# Reading a minibinder's interface with RelE

A phenylalanine sits on a helix of the bacterial toxin RelE, a turn beyond a lysine and two turns beyond an arginine. This mix of aromatic and positive side chains faces a 94-residue minibinder.

Target sequence: MPTSYKFLITKRAKQDLDKLPVTIRKRIRDKLQFFIANDEPLHFAEKLKERKEGDYRFRIGAYRIVVIVEEKIIYIVRVQHRREVYRK

Starting binder: NKALKEFNKFYDDNVKKYSKLIDKYAGTKAAELYKFLLKLAKDDHKMFMKIVKGEVEEEEGEEGETEEELLLSIKDNMSDMKKIEEMAIKELKQ

In silico complex, binder last:
């Protein structure tokens, strides 16, 4: 049986998501659900060079989903608007 | 106008293509990939039509989306669709 990935979400990331408009939250959820259903969900992500932010980042519209990957578990640690990434 | 005509043709072509492939490969993983491609194409068309009709928000954080946010969503969908098409082709070669 192929080994599948799973998402787990941190409390901070859950709070980030809960602040978003319903349509944006649904779009993010739908794409993430599709990605995790694939054998290689990180194919849709970019690897981050600076590890203090996380390991990978998904881009969904104006939003960035920062994750840390350990084996087959993808931890969603932040959901940020692209303007928040500029540290203001 | 020219941009609307071109986008509608692009949308119509994708719907026709993906619908045929979904039917042809029904019950396979490739068909599931084409189903998601069709979903993204429809989402892009809806977002583009909101822009064309001026049904956009002026400021971020509202229930709806700004024109910039909609354009970014379309761009990301098109990027994902390219990857998904490659995955579907690879799946069919098995």
């Amino acid at each position: 049986m192929p080994t599948s990935y799973k998402f787990l979400i941190t409390k901070r990331a859950k709070q980030d998501l809960d602040k978003l408009p319903v349509t944006i939250r649904k779009r993010i959820r739908d794409k993430l659900q599709f990605f995790i259903a694939n054998d290689e969900p990180l194919h849709f992500a970019e690897k981050l060079k600076e590890r203090k932010e996380g390991d990978y980042r998904f881009r969904i519209g104006a939003y960035r989903i920062v994750v840390i990957v350990e084996e087959k578990i993808i931890y969603i640690v932040r959901v940020q608007h692209r303007r928040e990434v500029y540290r203001k | 106008n020219k941009a609307l005509k071109e986008f509608n043709k692009f949308y119509d072509d994708n719907v026709k293509k993906y619908s045929k492939l979904i039917d042809k490969y029904a019950g396979t993983k490739a068909a599931e990939l084409y189903k998601f491609l069709l979903k993204l194409a429809k989402d892009d068309h809806k977002m583009f039509m909101k822009i064309v009709k001026g049904e956009v928000e002026e400021e971020e954080g509202e229930e709806g989306e700004t024109e910039e946010e909609l354009l970014l969503s379309i761009k990301d969908n098109m990027s994902d669709m390219k990857k998904i098409e490659e995955m579907a082709i690879k799946e069919l070669k098995q």

All structures here are predicted, and every binding outcome is computed from them rather than measured. Each candidate mutates the parent sequence, the best design so far. Mutations always refer to the binder.

## Candidate 1

Problem: What does E60Q/E65V/E69K do to the loop and helix 3?

Solution: It ranks far worse, with no reliable pose. In the parent, binder E60 and E65 form salt bridges with target R83 and R27. Removing acids and adding a lysine probably suits this positive surface poorly.

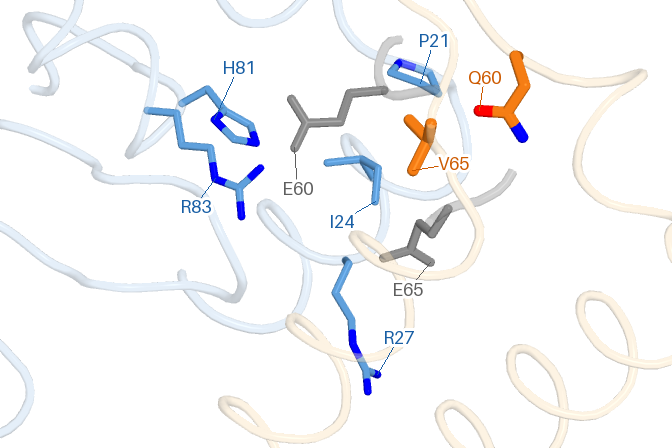
E65V and E60Q near target I24, R27, H81 and R83, with old side chains gray, new ones orange and target residues blue. Each close-up shows one of several predicted models, with close polar atoms joined by dashes; only those that persist from model to model count as bonds in the text.

## Candidate 2

Problem: How does L33F/F36M/D80N, in helices 2 and 3, compare?

Solution: The ranking hardly moves, so the parent stays. Binder positions 33 and 80 give up packing on target F34 and a salt bridge to target K31, respectively. New contacts may compensate, including binder M36 with target N38 and F44.

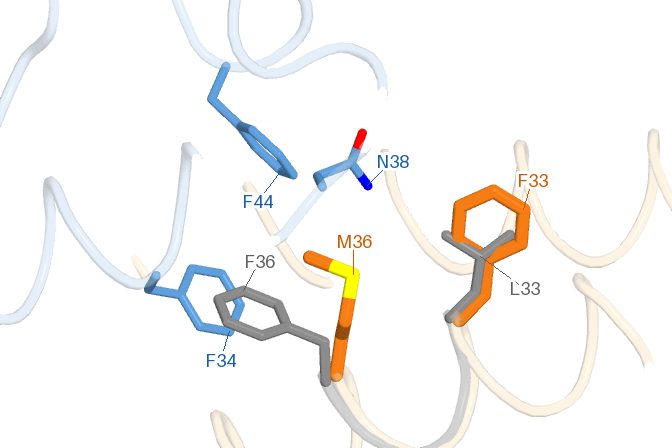
F36M and L33F near target F34, N38 and F44, with the old binder overlaid on the new pose.

## Candidate 3

Problem: What follows from L33F/E65A/E69A?

Solution: Predicted binding is greatly impaired, and placement becomes uncertain. Since candidate 2 tolerates L33F, suspicion falls on the lost acids, especially binder E65, which pairs with target R27.

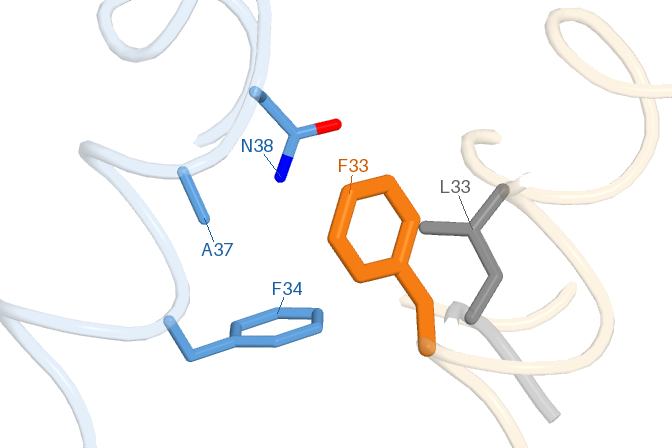
L33F near target F34, A37 and N38.

## Candidate 4

Problem: How does F36R/E68R/M87F fare across helices 2 and 3?

Solution: Far worse in rank, with no dependable pose. Binder F36 packs on target K31 and F34 in the parent, while E68 pairs with target R82 and R83. Arginines could bring repulsion at both sites, though no mutation is isolated.

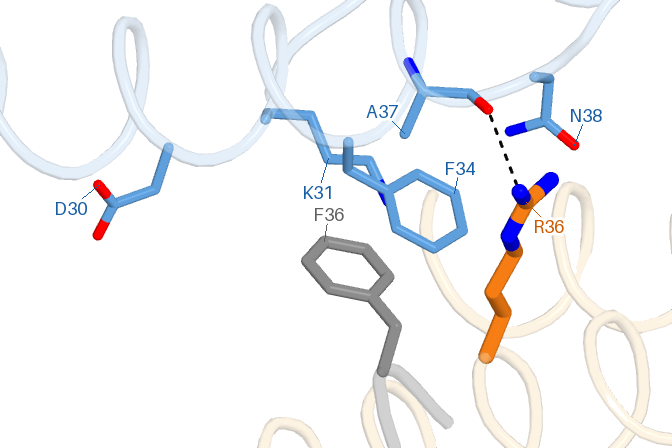
F36R near target D30, K31, F34, A37 and N38.

## Candidate 5

Problem: What is the effect of F36M/E69D?

Solution: Predicted binding is essentially unchanged, and neither mutation is kept. Binder M36 retains packing on target F34, exchanging K31 for N38. Binder position 69 stays acidic and peripheral.

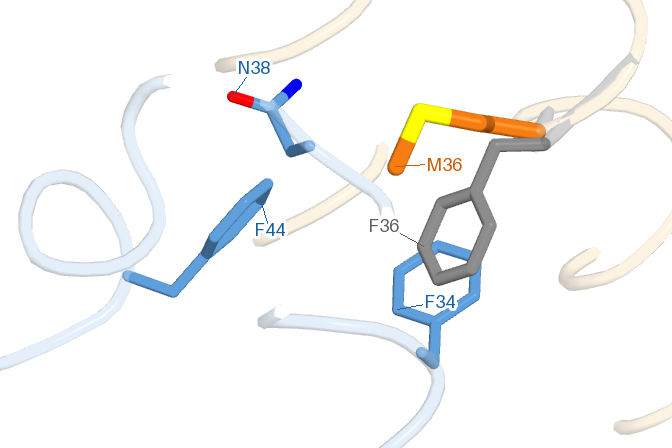
F36M near target F34, N38 and F44, with the old binder overlaid on the new pose.

## Candidate 6

Problem: Where does K29L/D76N rank?

Solution: About level with the parent, which stays. Binder position 29 loses its salt bridge to target D39. Binder N76 keeps the hydrogen bond to target G61's backbone and adds bonds to K31 and the R59 backbone, perhaps offsetting the loss.

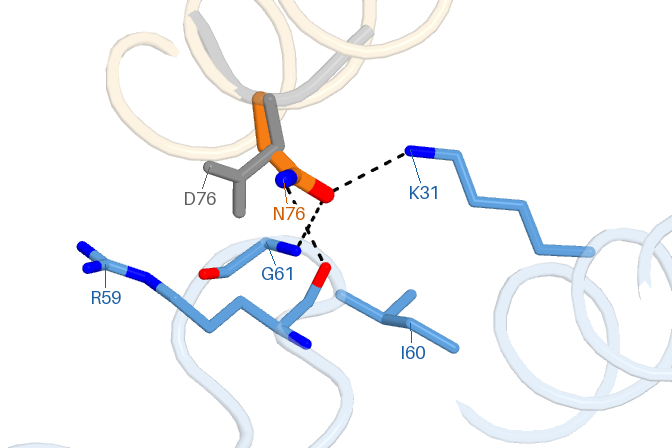
D76N near target K31, R59, I60 and G61.

## Candidate 7

Problem: What happens with Y34I/F36K/S73D, in helices 2 and 3?

Solution: It ranks much worse. Yet binder K36 hydrogen-bonds to target A37 and N38, and D73 forms a salt bridge with target R27. Binder position 34 has no stable contact either way. Some contacts vanish elsewhere, but the interface does not clearly explain the drop.

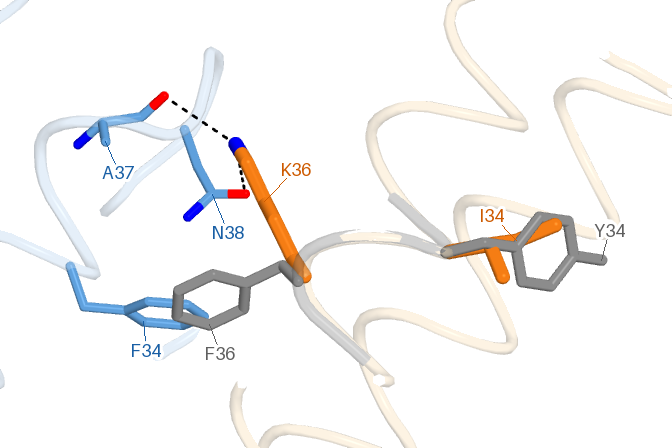
F36K and Y34I with target F34, A37 and N38, the old binder overlaid on the new pose.

## Candidate 8

Problem: How do the same helices respond to E32K/L37A/S73Y?

Solution: The trio is predicted to improve binding and becomes the parent sequence. Binder S73 offers a hydrogen bond to target R27, whereas Y73 packs against R27, I60 and G61, plausibly filling more space. Binder K32 only grazes the target and A37 makes no lasting contact, but credit cannot yet be divided.

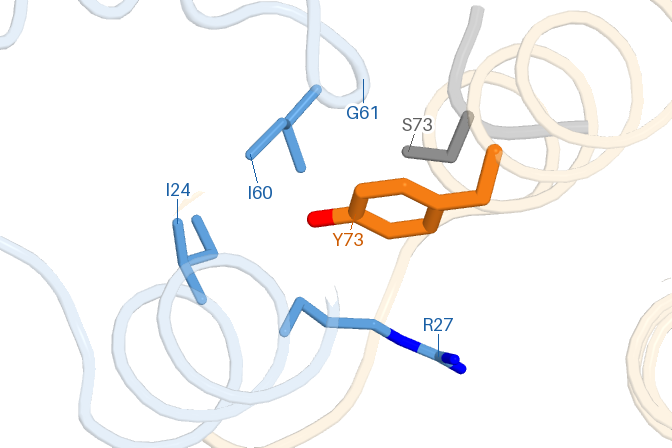
S73Y near target I24, R27, I60 and G61.

## Candidate 9

Problem: What does F36M do alone in this parent?

Solution: It ranks better and is carried forward. Binder M36 keeps packing on target F34 and N38 but loses A37, so contacts do not explain the gain. Its flexibility may suit this background, although earlier combinations containing it were neutral.

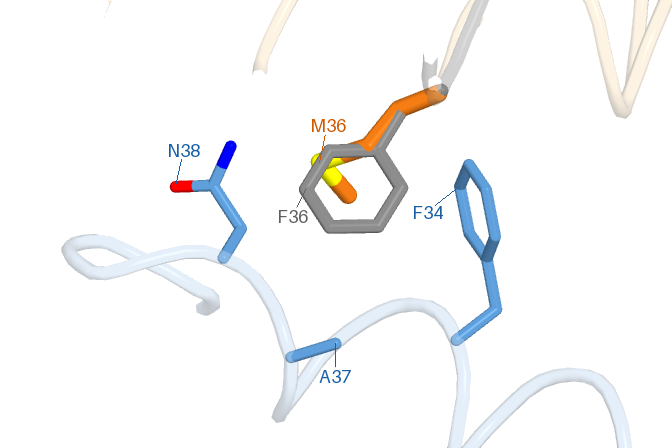
F36M near target F34, A37 and N38.

## Candidate 10

Problem: How does F10M/K75A, in helices 1 and 3, perform?

Solution: Predicted binding improves, and both mutations join the parent. Neither position holds a contact with RelE, before or after, suggesting an indirect effect. In the binder's loop, E62 gains a hydrogen bond to target V22's backbone.

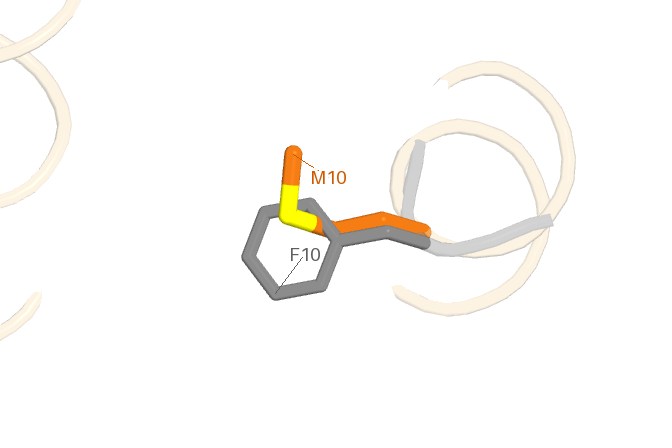
F10M, with no target residue close enough to draw.

## Candidate 11

Problem: What does the reversal Y73S do?

Solution: It ranks worse, so tyrosine stays. Binder S73 touches target R27 but no longer I60 or G61, and binder E62 loses its backbone partner. This single change supports a role for tyrosine in candidate 8's gain.

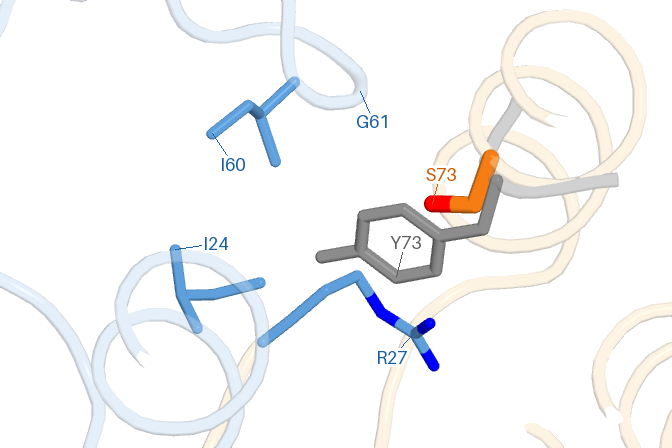
Y73S near target I24, R27, I60 and G61.

## Candidate 12

Problem: Does E62D, in the loop, change anything?

Solution: The ranking is much the same, and E62 remains. The shorter binder acid loses packing on target P21 but still hydrogen-bonds to V22's backbone, which may be the more important contact.

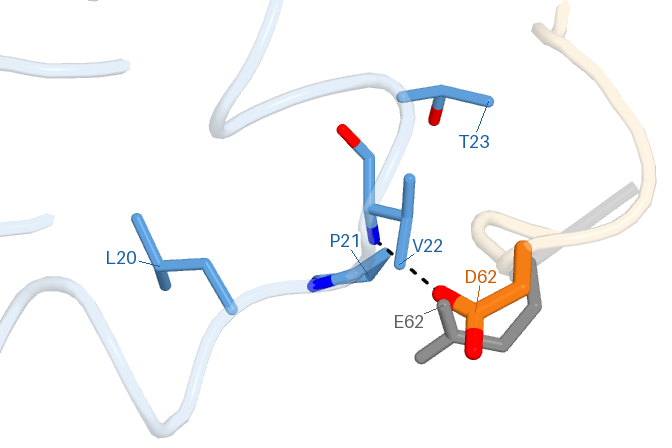
E62D near target L20, P21, V22 and T23.

## Candidate 13

Problem: What comes of M87Y, late in helix 3?

Solution: It is predicted to impair binding and is dropped. Binder M87 packs on target H43 and F44, while tyrosine keeps only H43. The rigid ring may fit less well, and the binder's loop also loses hydrogen bonds to target V22 and T23.

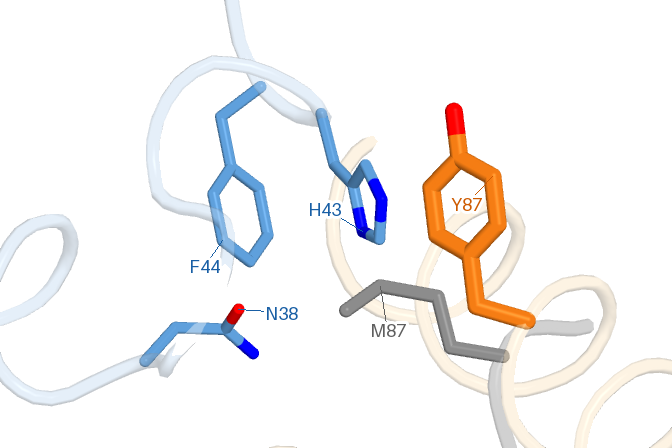
M87Y near target N38, H43 and F44.

## Candidate 14

Problem: How does Y73Q compare with the parent?

Solution: Glutamine ranks worse. Binder Q73 retains target G61 but loses R27 and I60, and the loop's contacts rearrange. Like serine, it seems unable to replace the ring's broad packing.

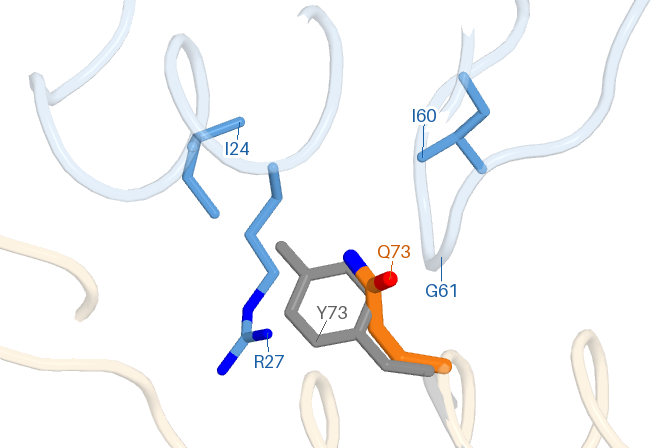
Y73Q near target I24, R27, I60 and G61.

## Candidate 15

Problem: What does D80Y do in helix 3?

Solution: Predicted binding is impaired, so D80 stays. Binder Y80 adds packing on target F35 and a hydrogen bond to R59's backbone, but forfeits the K31 salt bridge and loosens the loop's contacts. Candidate 2 tolerates asparagine here, so bulk may matter more than charge.

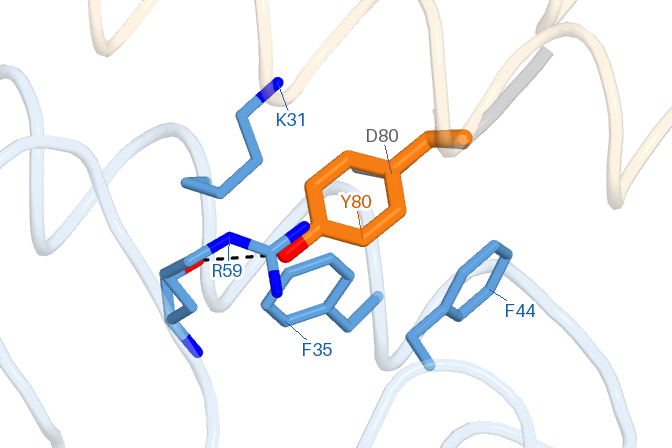
D80Y near target K31, F35, F44 and R59.

## Candidate 16

Problem: How does L33N/E65Q, in helix 2 and the loop, fare?

Solution: The pair ranks worse and is discarded. Binder N33 gains a hydrogen bond to target N38, but Q65 cannot keep the salt bridge with target R27, and E62 loses its hold on target P21 and V22. Lost charge is a plausible, unisolated cause.

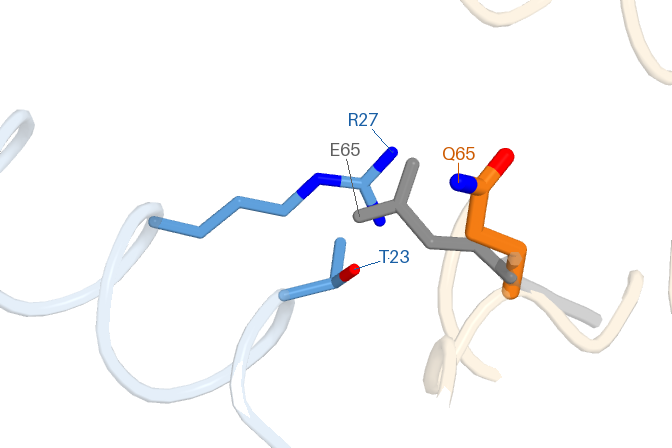
E65Q near target T23 and R27.

## The final design and what RelE favors

Candidate 10 is the overall best. It carries F10M/E32K/F36M/L37A/S73Y/K75A and ranks far better than the start, with a confidently predicted interface.

Final binder: NKALKEFNKMYDDNVKKYSKLIDKYAGTKAAKLYKMALKLAKDDHKMFMKIVKGEVEEEEGEEGETEEELLLYIADNMSDMKKIEEMAIKELKQ

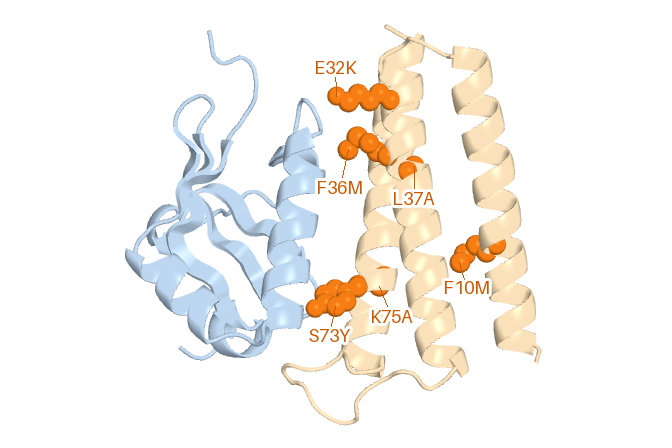
The final complex, with the target pale blue, the binder pale orange and side chains that differ from the start as orange spheres.

The predictions favor nonpolar packing around target F34 and F44, supplied by binder M36, L40, I84 and M87. At binder position 73, tyrosine spans target R27, I60 and G61 and outranks serine and glutamine.

Around this packing, the favored design places binder acids E65, E68 and D80 against target R27, R82 and K31. Either acid at binder position 62 can hydrogen-bond to target V22's backbone.

The predictions argue against tyrosine at binder positions 80 and 87. Less certainly, because these mutations come in groups, they discourage neutralizing E65 or placing positive side chains at binder positions 36, 68 and 69.